User: How can a binder grip a surface where greasy side chains lie beside an acidic one and a glycine with no side chain to offer? That is the problem at this largely helical site on FliS, a flagellar secretion chaperone from Gammaproteobacteria.

The target is: MDSYTGVTDASPHQLVQMLLEGALKKIAIVKGLMLRKEIAKKGEVMGQALAIIAGLRSSLDFSAGGDLAVNLDNIYEYVERRLLKANLENNVELLDESTRLINEIKAGWEAIPEESRSRPSEDISVAS

The starting nanobody is: EVQLVESGGGLVQAGGSLRLSCVASGITISDRVMAWYRQPPGNERDWVATIARLLTYYADSVKGRFTVSRDNAKNTLYLQMNSLEPEDTATYYCWDKKSKIWGQGTLVTVSS

Here is the predicted structure of the unmutated complex.
């Protein structure tokens, strides 16, 4: 199991943090494998990255989260599309784009207190 | 050296509105993760809102009433506070995640 194995006692905020970090790690590995043309391993690790993004999407609480949950889901869905295209085309620029987007989500997530972050469905809007 | 200077605090009646400003120098705020905190009299500093490049986050207690924003041309972070309640009485601080620098604060007093 990936980066969150052994963290079943972690708070909801810690789980999201670990999934974001895990996705970044897997995308970095995919990039390296793609550049070395290790196609079978690349596909395998890409599958792992996509599973993490799906986990992040499934964790969203649309009933409590309102616009925040919708906006996060839109960003995650876009990331999934870009990762799939990157995998098909062996396009590292799309991996870099995905990395930047995930890092922006992670940076904002880290900047709220852990107690408040146990309520991830707060009013979030896309900021410029 | 990074400096953050808050202003716009004052006395307002319950139900009223105020707009706080945080003017930054030594950094360009446009892509930075920044936040508003508040410290009620005799209490710990509480998180209010965070602004990042793509998303904004709000504490439950201010959700729907407060809006964080920024004006990149003026290098200024704002907190628009509507429907103010007496429990919003606090000194409000802005904070920059990267530098970990706090402003000096601006006092907001909400009377019933």
């Amino acid at each position: 199991m990936d980066s969150y194995t052994g963290v079943t006692d972690a708070s909801p905020h810690q789980l999201v943090q670990m999934l974001l970090e895990g996705a970044l790690k897997k995308i970095a590995i995919v990039k390296g494998l793609m550049l070395r043309k290790e196609i079978a391993k690349k596909g395998e690790v890409m599958g792992q990255a996509l599973a993490i993004i799906a986990g992040l999407r499934s964790s969203l609480d649309f009933s409590a989260g309102g616009d925040l949950a919708v906006n996060l889901d839109n960003i995650y869905e876009y990331v999934e599309r870009r990762l799939l295209k990157a995998n098909l085309e062996n396009n590292v620029e799309l991996l870099d784009e995905s990395t930047r987007l995930i890092n922006e989500i992670k940076a904002g997530w880290e900047a709220i207190p852990e107690e408040s972050r146990s309520r991830p469905s707060e009013d979030i809007s896309v900021a410029s | 050296e990074v400096q953050l200077v808050e202003s716009g605090g004052g006395l307002v009646q319950a139900g009223g509105s105020l707009r706080l400003s945080c003017v930054a120098s030594g950094i360009t705020i446009s892509d930075r993760v920044m936040a508003w905190y508040r410290q009620p009299p005799g209490n710990e500093r509480d998180w209010v809102a965070t602004i990042a490049r793509l998303l904004t986050y709000y504490a439950d207690s201010v959700k729907g009433r407060f809006t964080v924003s920024r004006d990149n041309a003026k290098n200024t972070l704002y907190l628009q506070m509507n429907s103010l309640e007496p429990e919003d009485t606090a000194t409000y601080y802005c904070w920059d995640k990267k530098s970990k620098i706090w402003g000096q604060g601006t006092l907001v007093t909400v009377s019933s």

Expert: It has to fit the nonpolar surface while accommodating the charge. Initially, the binder's CDR2 loop sets Arg53 and Leu54 against target Glu104, Leu55 against target Asn71, Leu72 and Ile75, and Tyr57 against target Gly108 and Ile112. Numbering is sequential along each chain, not an antibody scheme. All structures and outcomes here are computed, not measured.

User: What comes of swapping the binder's arginine 53 to leucine, leucine 54 to valine and tyrosine 58 to asparagine?

Expert: Predicted binding is far weaker. Two side chains resting on target Glu104 change together, and no reliable pose remains to show which swap matters.

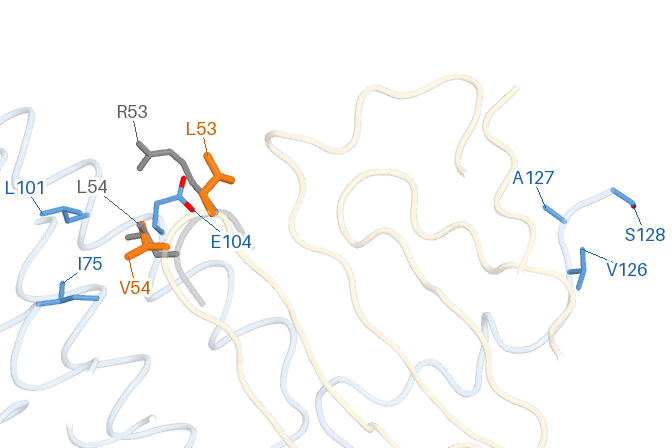
Arginine 53 to leucine and leucine 54 to valine, old side chains gray and new orange, with target Ile75, Leu101 and Glu104 in blue. In every panel, a dashed line is a polar contact in that particular model; the text follows the consensus of the predictions, so the two can differ.

User: And leucine 54 to arginine, leucine 55 to isoleucine and tyrosine 57 to serine?

Expert: Predicted binding is greatly reduced, and the candidate cannot be placed with confidence. Losing the ring over target Gly108 and Ile112 may contribute.

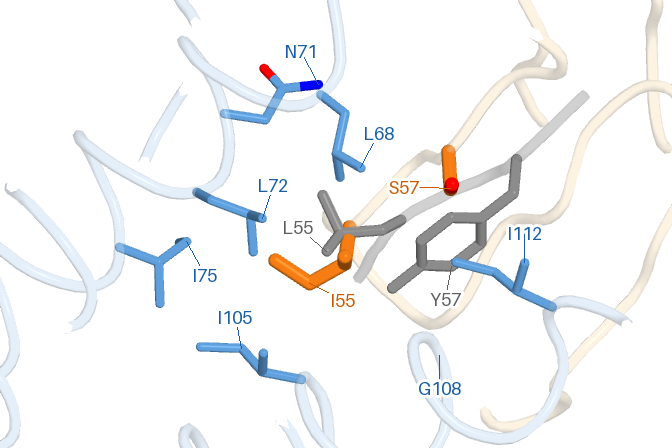
Leucine 55 to isoleucine and tyrosine 57 to serine, with target Leu72, Gly108 and Ile112.

User: Arginine 53 to tyrosine, leucine 54 to tryptophan and leucine 55 to glutamate?

Expert: Predicted binding is much weaker, with no dependable pose. Glutamate probably suits target Leu72 and Ile75 poorly, though its effect is not isolated.

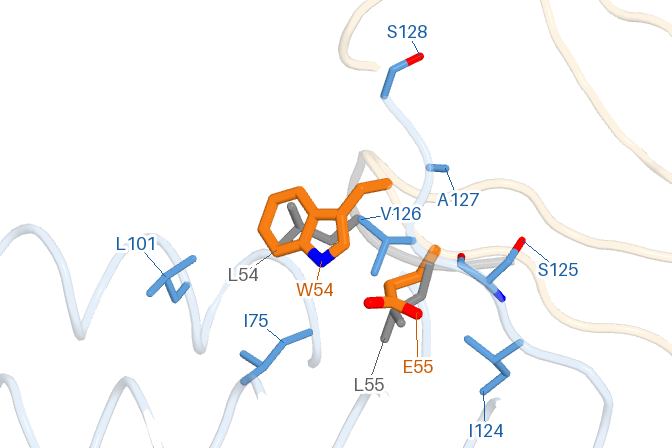
Leucine 54 to tryptophan and leucine 55 to glutamate, overlaid on the earlier pose, with target Ile75 and Leu101.

User: What about tyrosine 57 to leucine alone?

Expert: That sharply reduces predicted binding and leaves the pose uncertain. Branched leucine apparently cannot replace a flat ring over target Gly108.

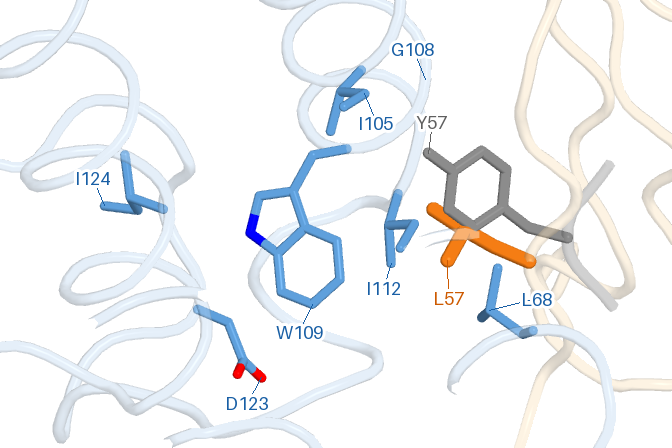
Tyrosine 57 to leucine, with target Gly108 and Ile112.

User: Alanine 52 to threonine, threonine 56 to proline and serine 99 to threonine?

Expert: Predicted binding is far weaker, without a credible pose. Of these positions, only Ala52 even grazed the target, at Gly108, so contacts explain little. Proline may distort the loop.

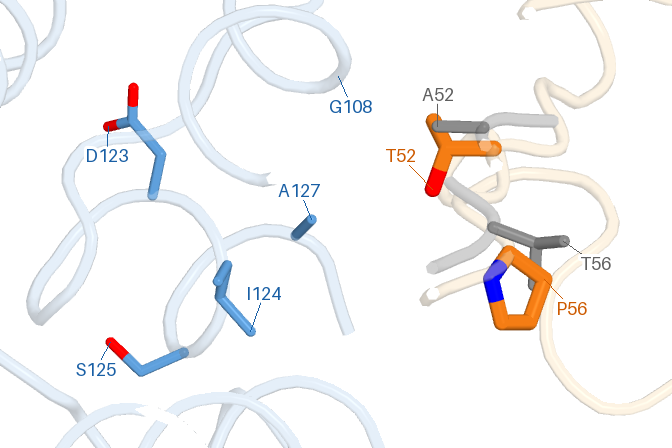
Alanine 52 to threonine and threonine 56 to proline, with target Gly108.

User: Leucine 55 to aspartate?

Expert: Predicted binding is greatly reduced, and no clear pose emerges. Burying a charge where leucine met target Leu72 and Ile75 would probably cost too much hydration.

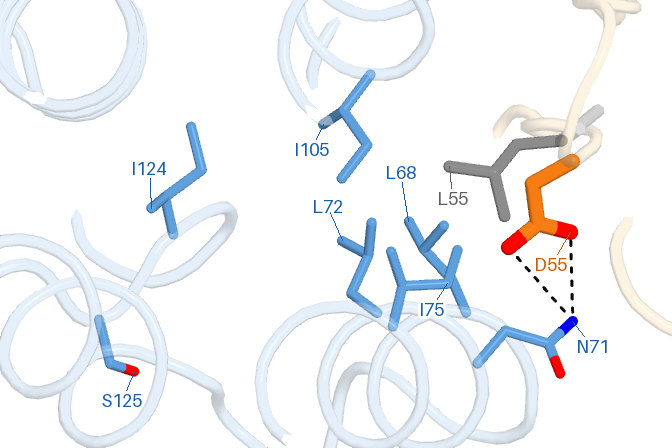
Leucine 55 to aspartate, with target Asn71, Leu72 and Ile75.

User: Leucine 54 to histidine with tyrosine 58 to lysine?

Expert: Predicted binding is weaker. His54 reaches target Leu101 and hydrogen-bonds to target Glu104, while position 58 makes no lasting contact either way, so the contacts do not explain the loss. The start remains the best design so far.

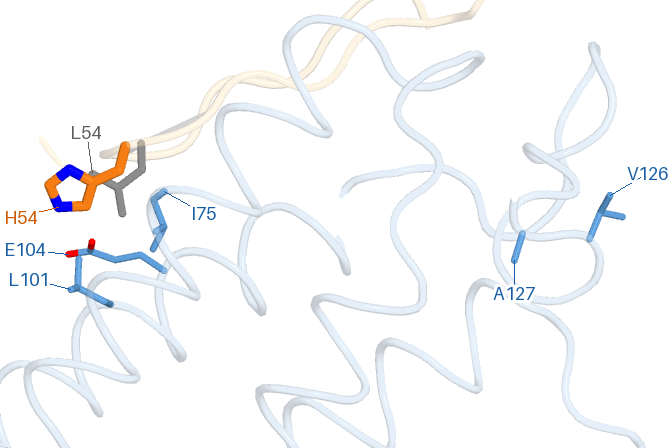
Leucine 54 to histidine, with target Leu101 and Glu104.

User: Tyrosine 57 to phenylalanine with lysine 98 to glutamate?

Expert: Predicted binding is stronger, and both swaps carry forward. The pose shifts: Phe57 keeps target Gly108 and Ile112 and adds Leu68 and Trp109, while binder Leu55 gains target Ile105. Shedding the hydroxyl may let the ring settle among nonpolar neighbours. Position 98 has no steady contact, but its charge reversal could also contribute.

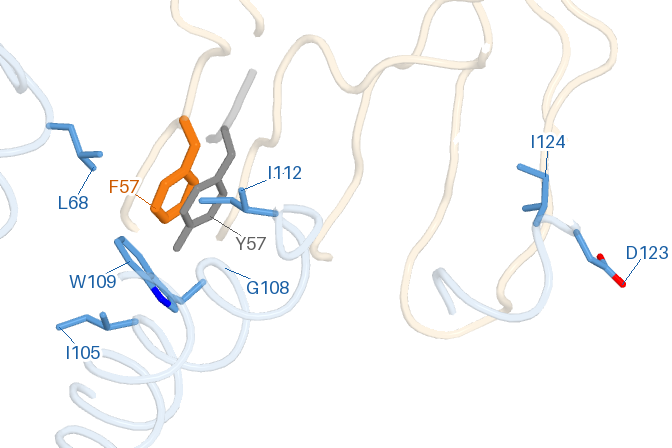
Tyrosine 57 to phenylalanine, with target Leu68, Gly108, Trp109 and Ile112.

User: Valine 33 to isoleucine with threonine 56 to glutamine?

Expert: This candidate has weaker predicted binding. Ile33 keeps target Ala107 but loses Gly108, and position 56 still only brushes target Leu68. Binder Thr50 loses its hydrogen bond to the target Ala111 backbone, and binder Lys97 its salt bridge to target Glu110.

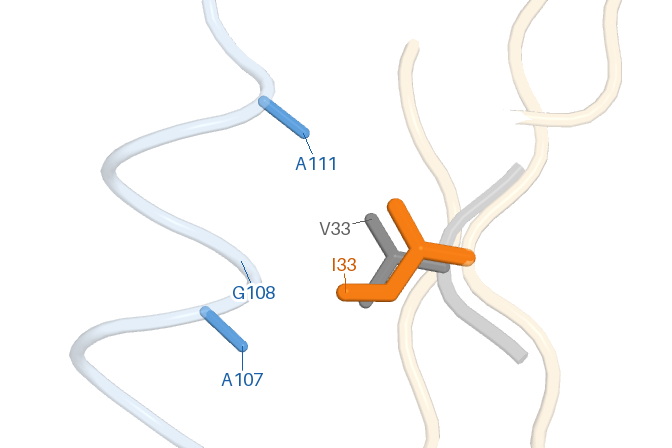
Valine 33 to isoleucine, with target Ala107, Gly108 and Ala111.

User: Arginine 53 to serine with leucine 55 to methionine?

Expert: Predicted binding is much weaker, with no trustworthy placement. Serine may be too short for target Glu104, or flexible methionine may fit target Leu72, Ile75 and Ile105 less well.

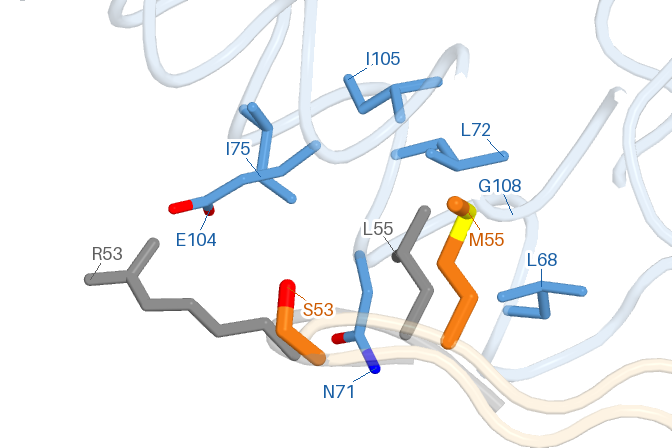
Arginine 53 to serine and leucine 55 to methionine, with target Leu72, Glu104 and Ile105.

User: Threonine 50 to valine with leucine 55 to tyrosine?

Expert: The pair greatly reduces predicted binding, leaving the pose unresolved. Valine lacks the hydroxyl for bonding to target Ala111, and tyrosine may overfill leucine's space.

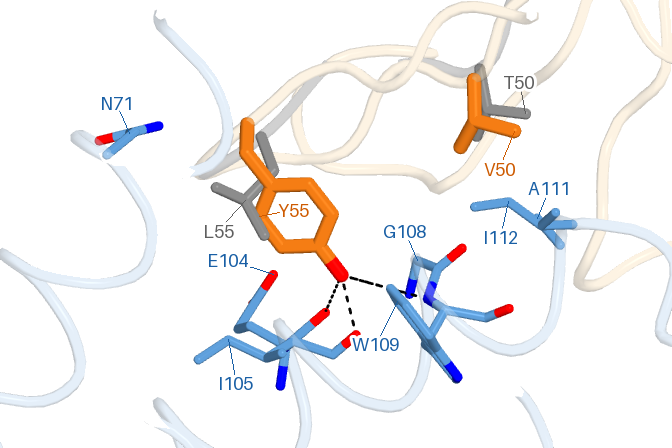
Threonine 50 to valine and leucine 55 to tyrosine, with target Asn71, Ile105 and Ala111.

User: Threonine 50 to proline?

Expert: Predicted binding is far weaker, with no convincing pose. Beyond removing the hydrogen bond to target Ala111, proline may disrupt the strand leading into CDR2.

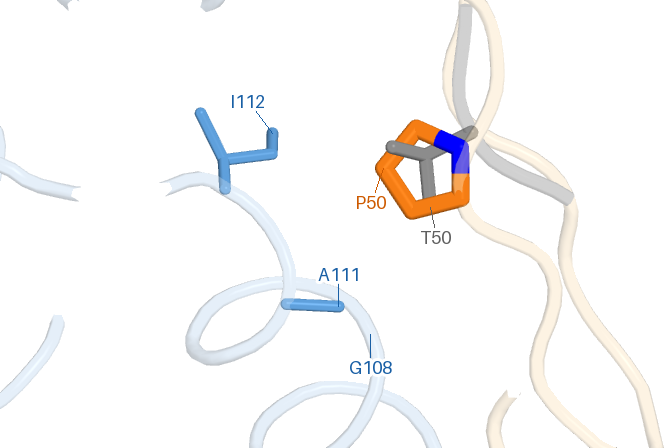
Threonine 50 to proline, with target Gly108, Ala111 and Ile112.

User: Threonine 50 to leucine, alanine 52 to threonine and threonine 56 to glutamine?

Expert: Predicted binding is improved, making this the best design so far. In a shifted pose, Leu50 rests against target Ala111 in place of the hydrogen bond. Thr52 grazes target Gly108, and Gln56 target Leu68 and Asn71. Binder Val33 loses target Ala107, and binder Lys97 its salt bridge to target Glu110. Nonpolar packing may outweigh these losses, but no single swap can be credited.

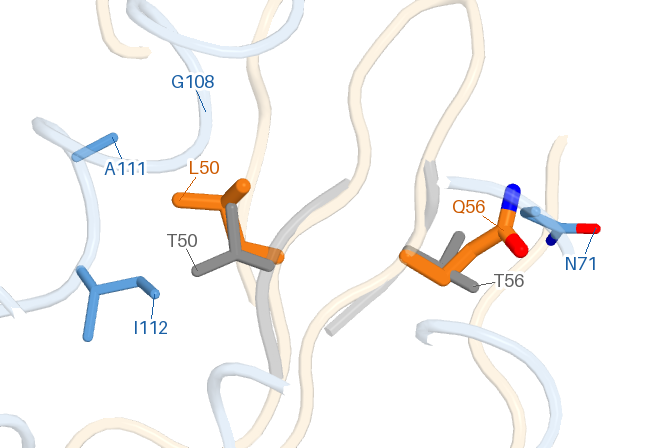
Threonine 50 to leucine and threonine 56 to glutamine, with target Asn71 and Ala111.

User: Leucine 50 to isoleucine with arginine 53 to aspartate?

Expert: Predicted binding is reduced. Ile50 adds contact with target Ile112, and the loop gains hydrogen bonds to target Glu104. However, Arg53's salt bridge with that glutamate gives way to two neighbouring negative charges, a plausible cause.

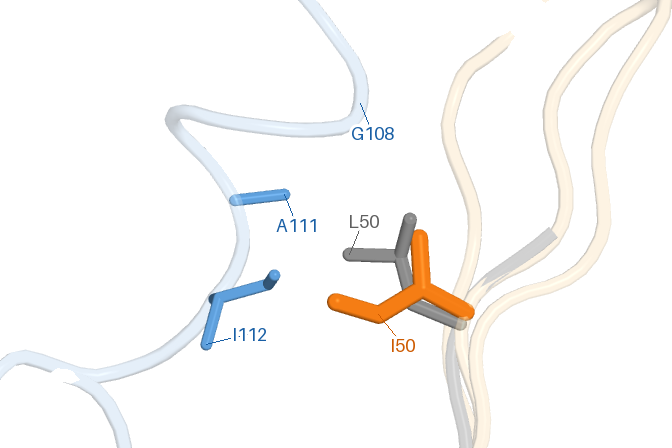
Leucine 50 to isoleucine, with target Ala111 and Ile112.

User: Glutamine 56 to threonine with phenylalanine 57 to tyrosine?

Expert: These reversions weaken predicted binding. The ring loses target Trp109, and position 56 no longer brushes target Asn71. Binder Leu55 also loses target Ile105, and binder Tyr37 target Pro113. This again suggests the ring's hydroxyl is unwelcome, without isolating it.

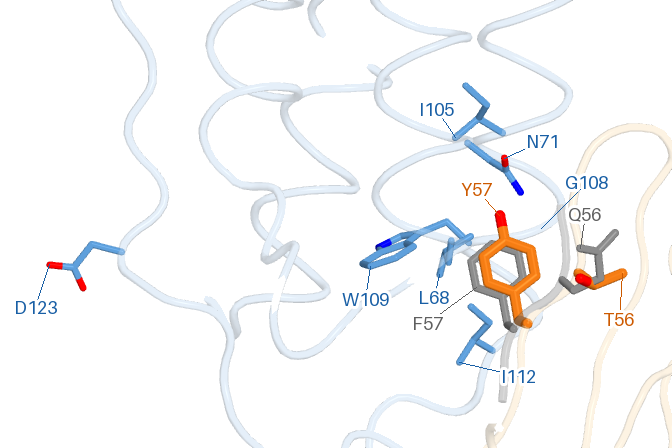
Glutamine 56 to threonine and phenylalanine 57 to tyrosine, with target Leu68, Asn71 and Trp109.

User: Phenylalanine 57 to leucine?

Expert: Predicted binding is far weaker, and the pose becomes doubtful. The ring spanned target Leu68, Gly108, Trp109 and Ile112. Since leucine is also greasy, size and flatness seem to matter.

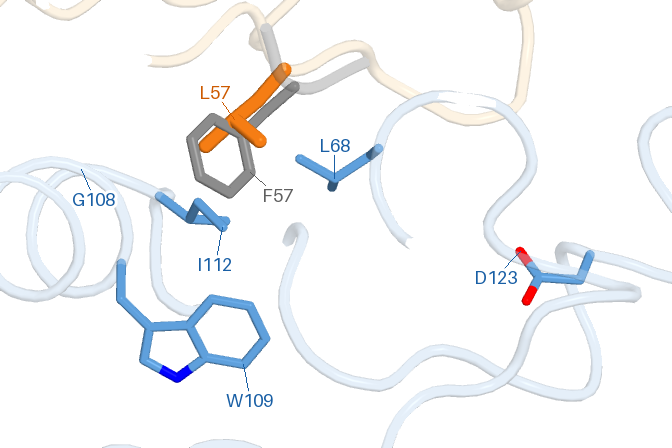
Phenylalanine 57 to leucine, with target Leu68, Gly108, Trp109 and Ile112.

User: Arginine 53 to histidine?

Expert: Predicted binding is reduced. Shorter and mostly neutral, histidine only skims target Glu104. Losing the salt bridge apparently outweighs binder Leu50's new contact with target Gly108.

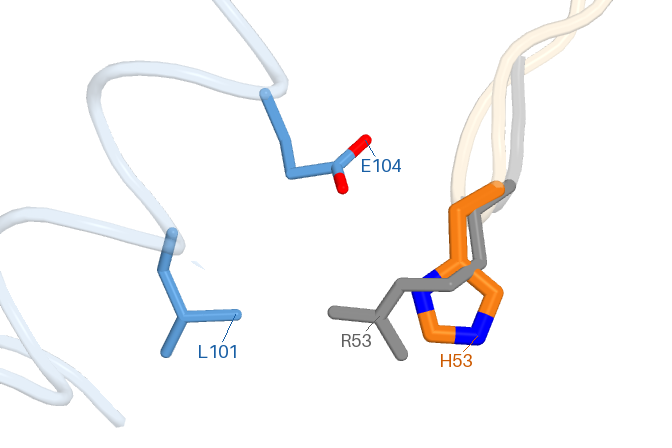
Arginine 53 to histidine, with target Leu101 and Glu104.

User: Valine 33 to isoleucine alone?

Expert: Predicted binding is stronger, and the swap is kept. Valine merely brushed target Ala111, whereas the longer isoleucine sits against target Ala107. The earlier candidate with this swap fared worse, but there valine already reached Ala107 and binder positions 50 and 52 differed, so the benefit probably depends on context.

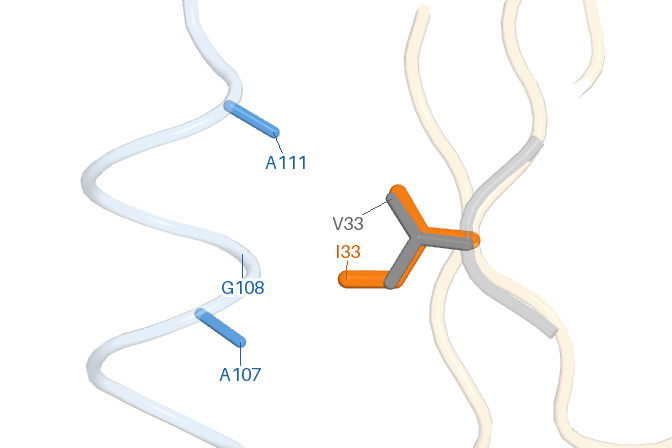
Valine 33 to isoleucine, with target Ala107, Gly108 and Ala111.

User: Arginine 53 to tyrosine?

Expert: Predicted binding is weaker. The salt bridge to target Glu104 becomes a glancing contact, suggesting that bulk cannot replace positive charge.

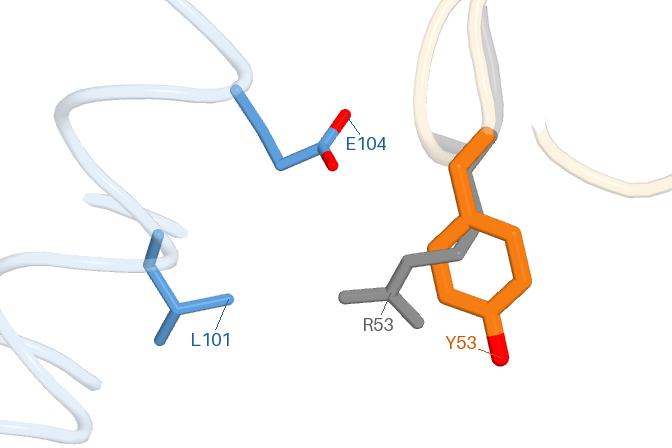
Arginine 53 to tyrosine, with target Leu101 and Glu104.

User: Which design is best overall?

Expert: The one carrying Ile33, Leu50, Thr52, Gln56, Phe57 and Glu98, with a confidently modelled interface and far stronger predicted binding than the start.

Its sequence is: EVQLVESGGGLVQAGGSLRLSCVASGITISDRIMAWYRQPPGNERDWVALITRLLQFYADSVKGRFTVSRDNAKNTLYLQMNSLEPEDTATYYCWDKESKIWGQGTLVTVSS

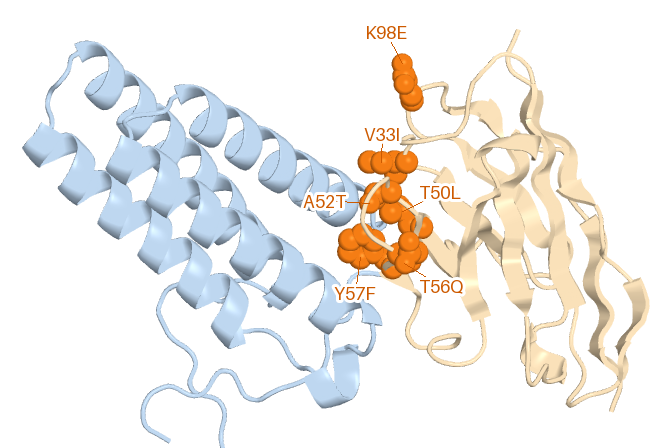
The whole final complex, target pale blue and binder pale orange, with side chains that differ from the start as orange spheres.

User: What does this target want from a binder?

Expert: The predictions favor a nonpolar CDR2 core with a positive charge beside it. That means a flat ring at 57, preferably phenylalanine, over target Gly108 and Trp109; leucine at 55 among target Leu68, Leu72, Ile75 and Ile105; and arginine at 53 paired with target Glu104.

Around that core, they favor Leu50 on target Ala111 and, in that setting, Ile33 on target Ala107. Binder Leu54 meets target Ile75 and Glu104, while framework Tyr37 and Trp47, never varied, cover target Pro113.

They disfavor leucine at 57, acidic residues at 55, losing the positive charge at 53, and proline at 50 or possibly 56. Extra hydrogen bonds alone do not ensure stronger predicted binding.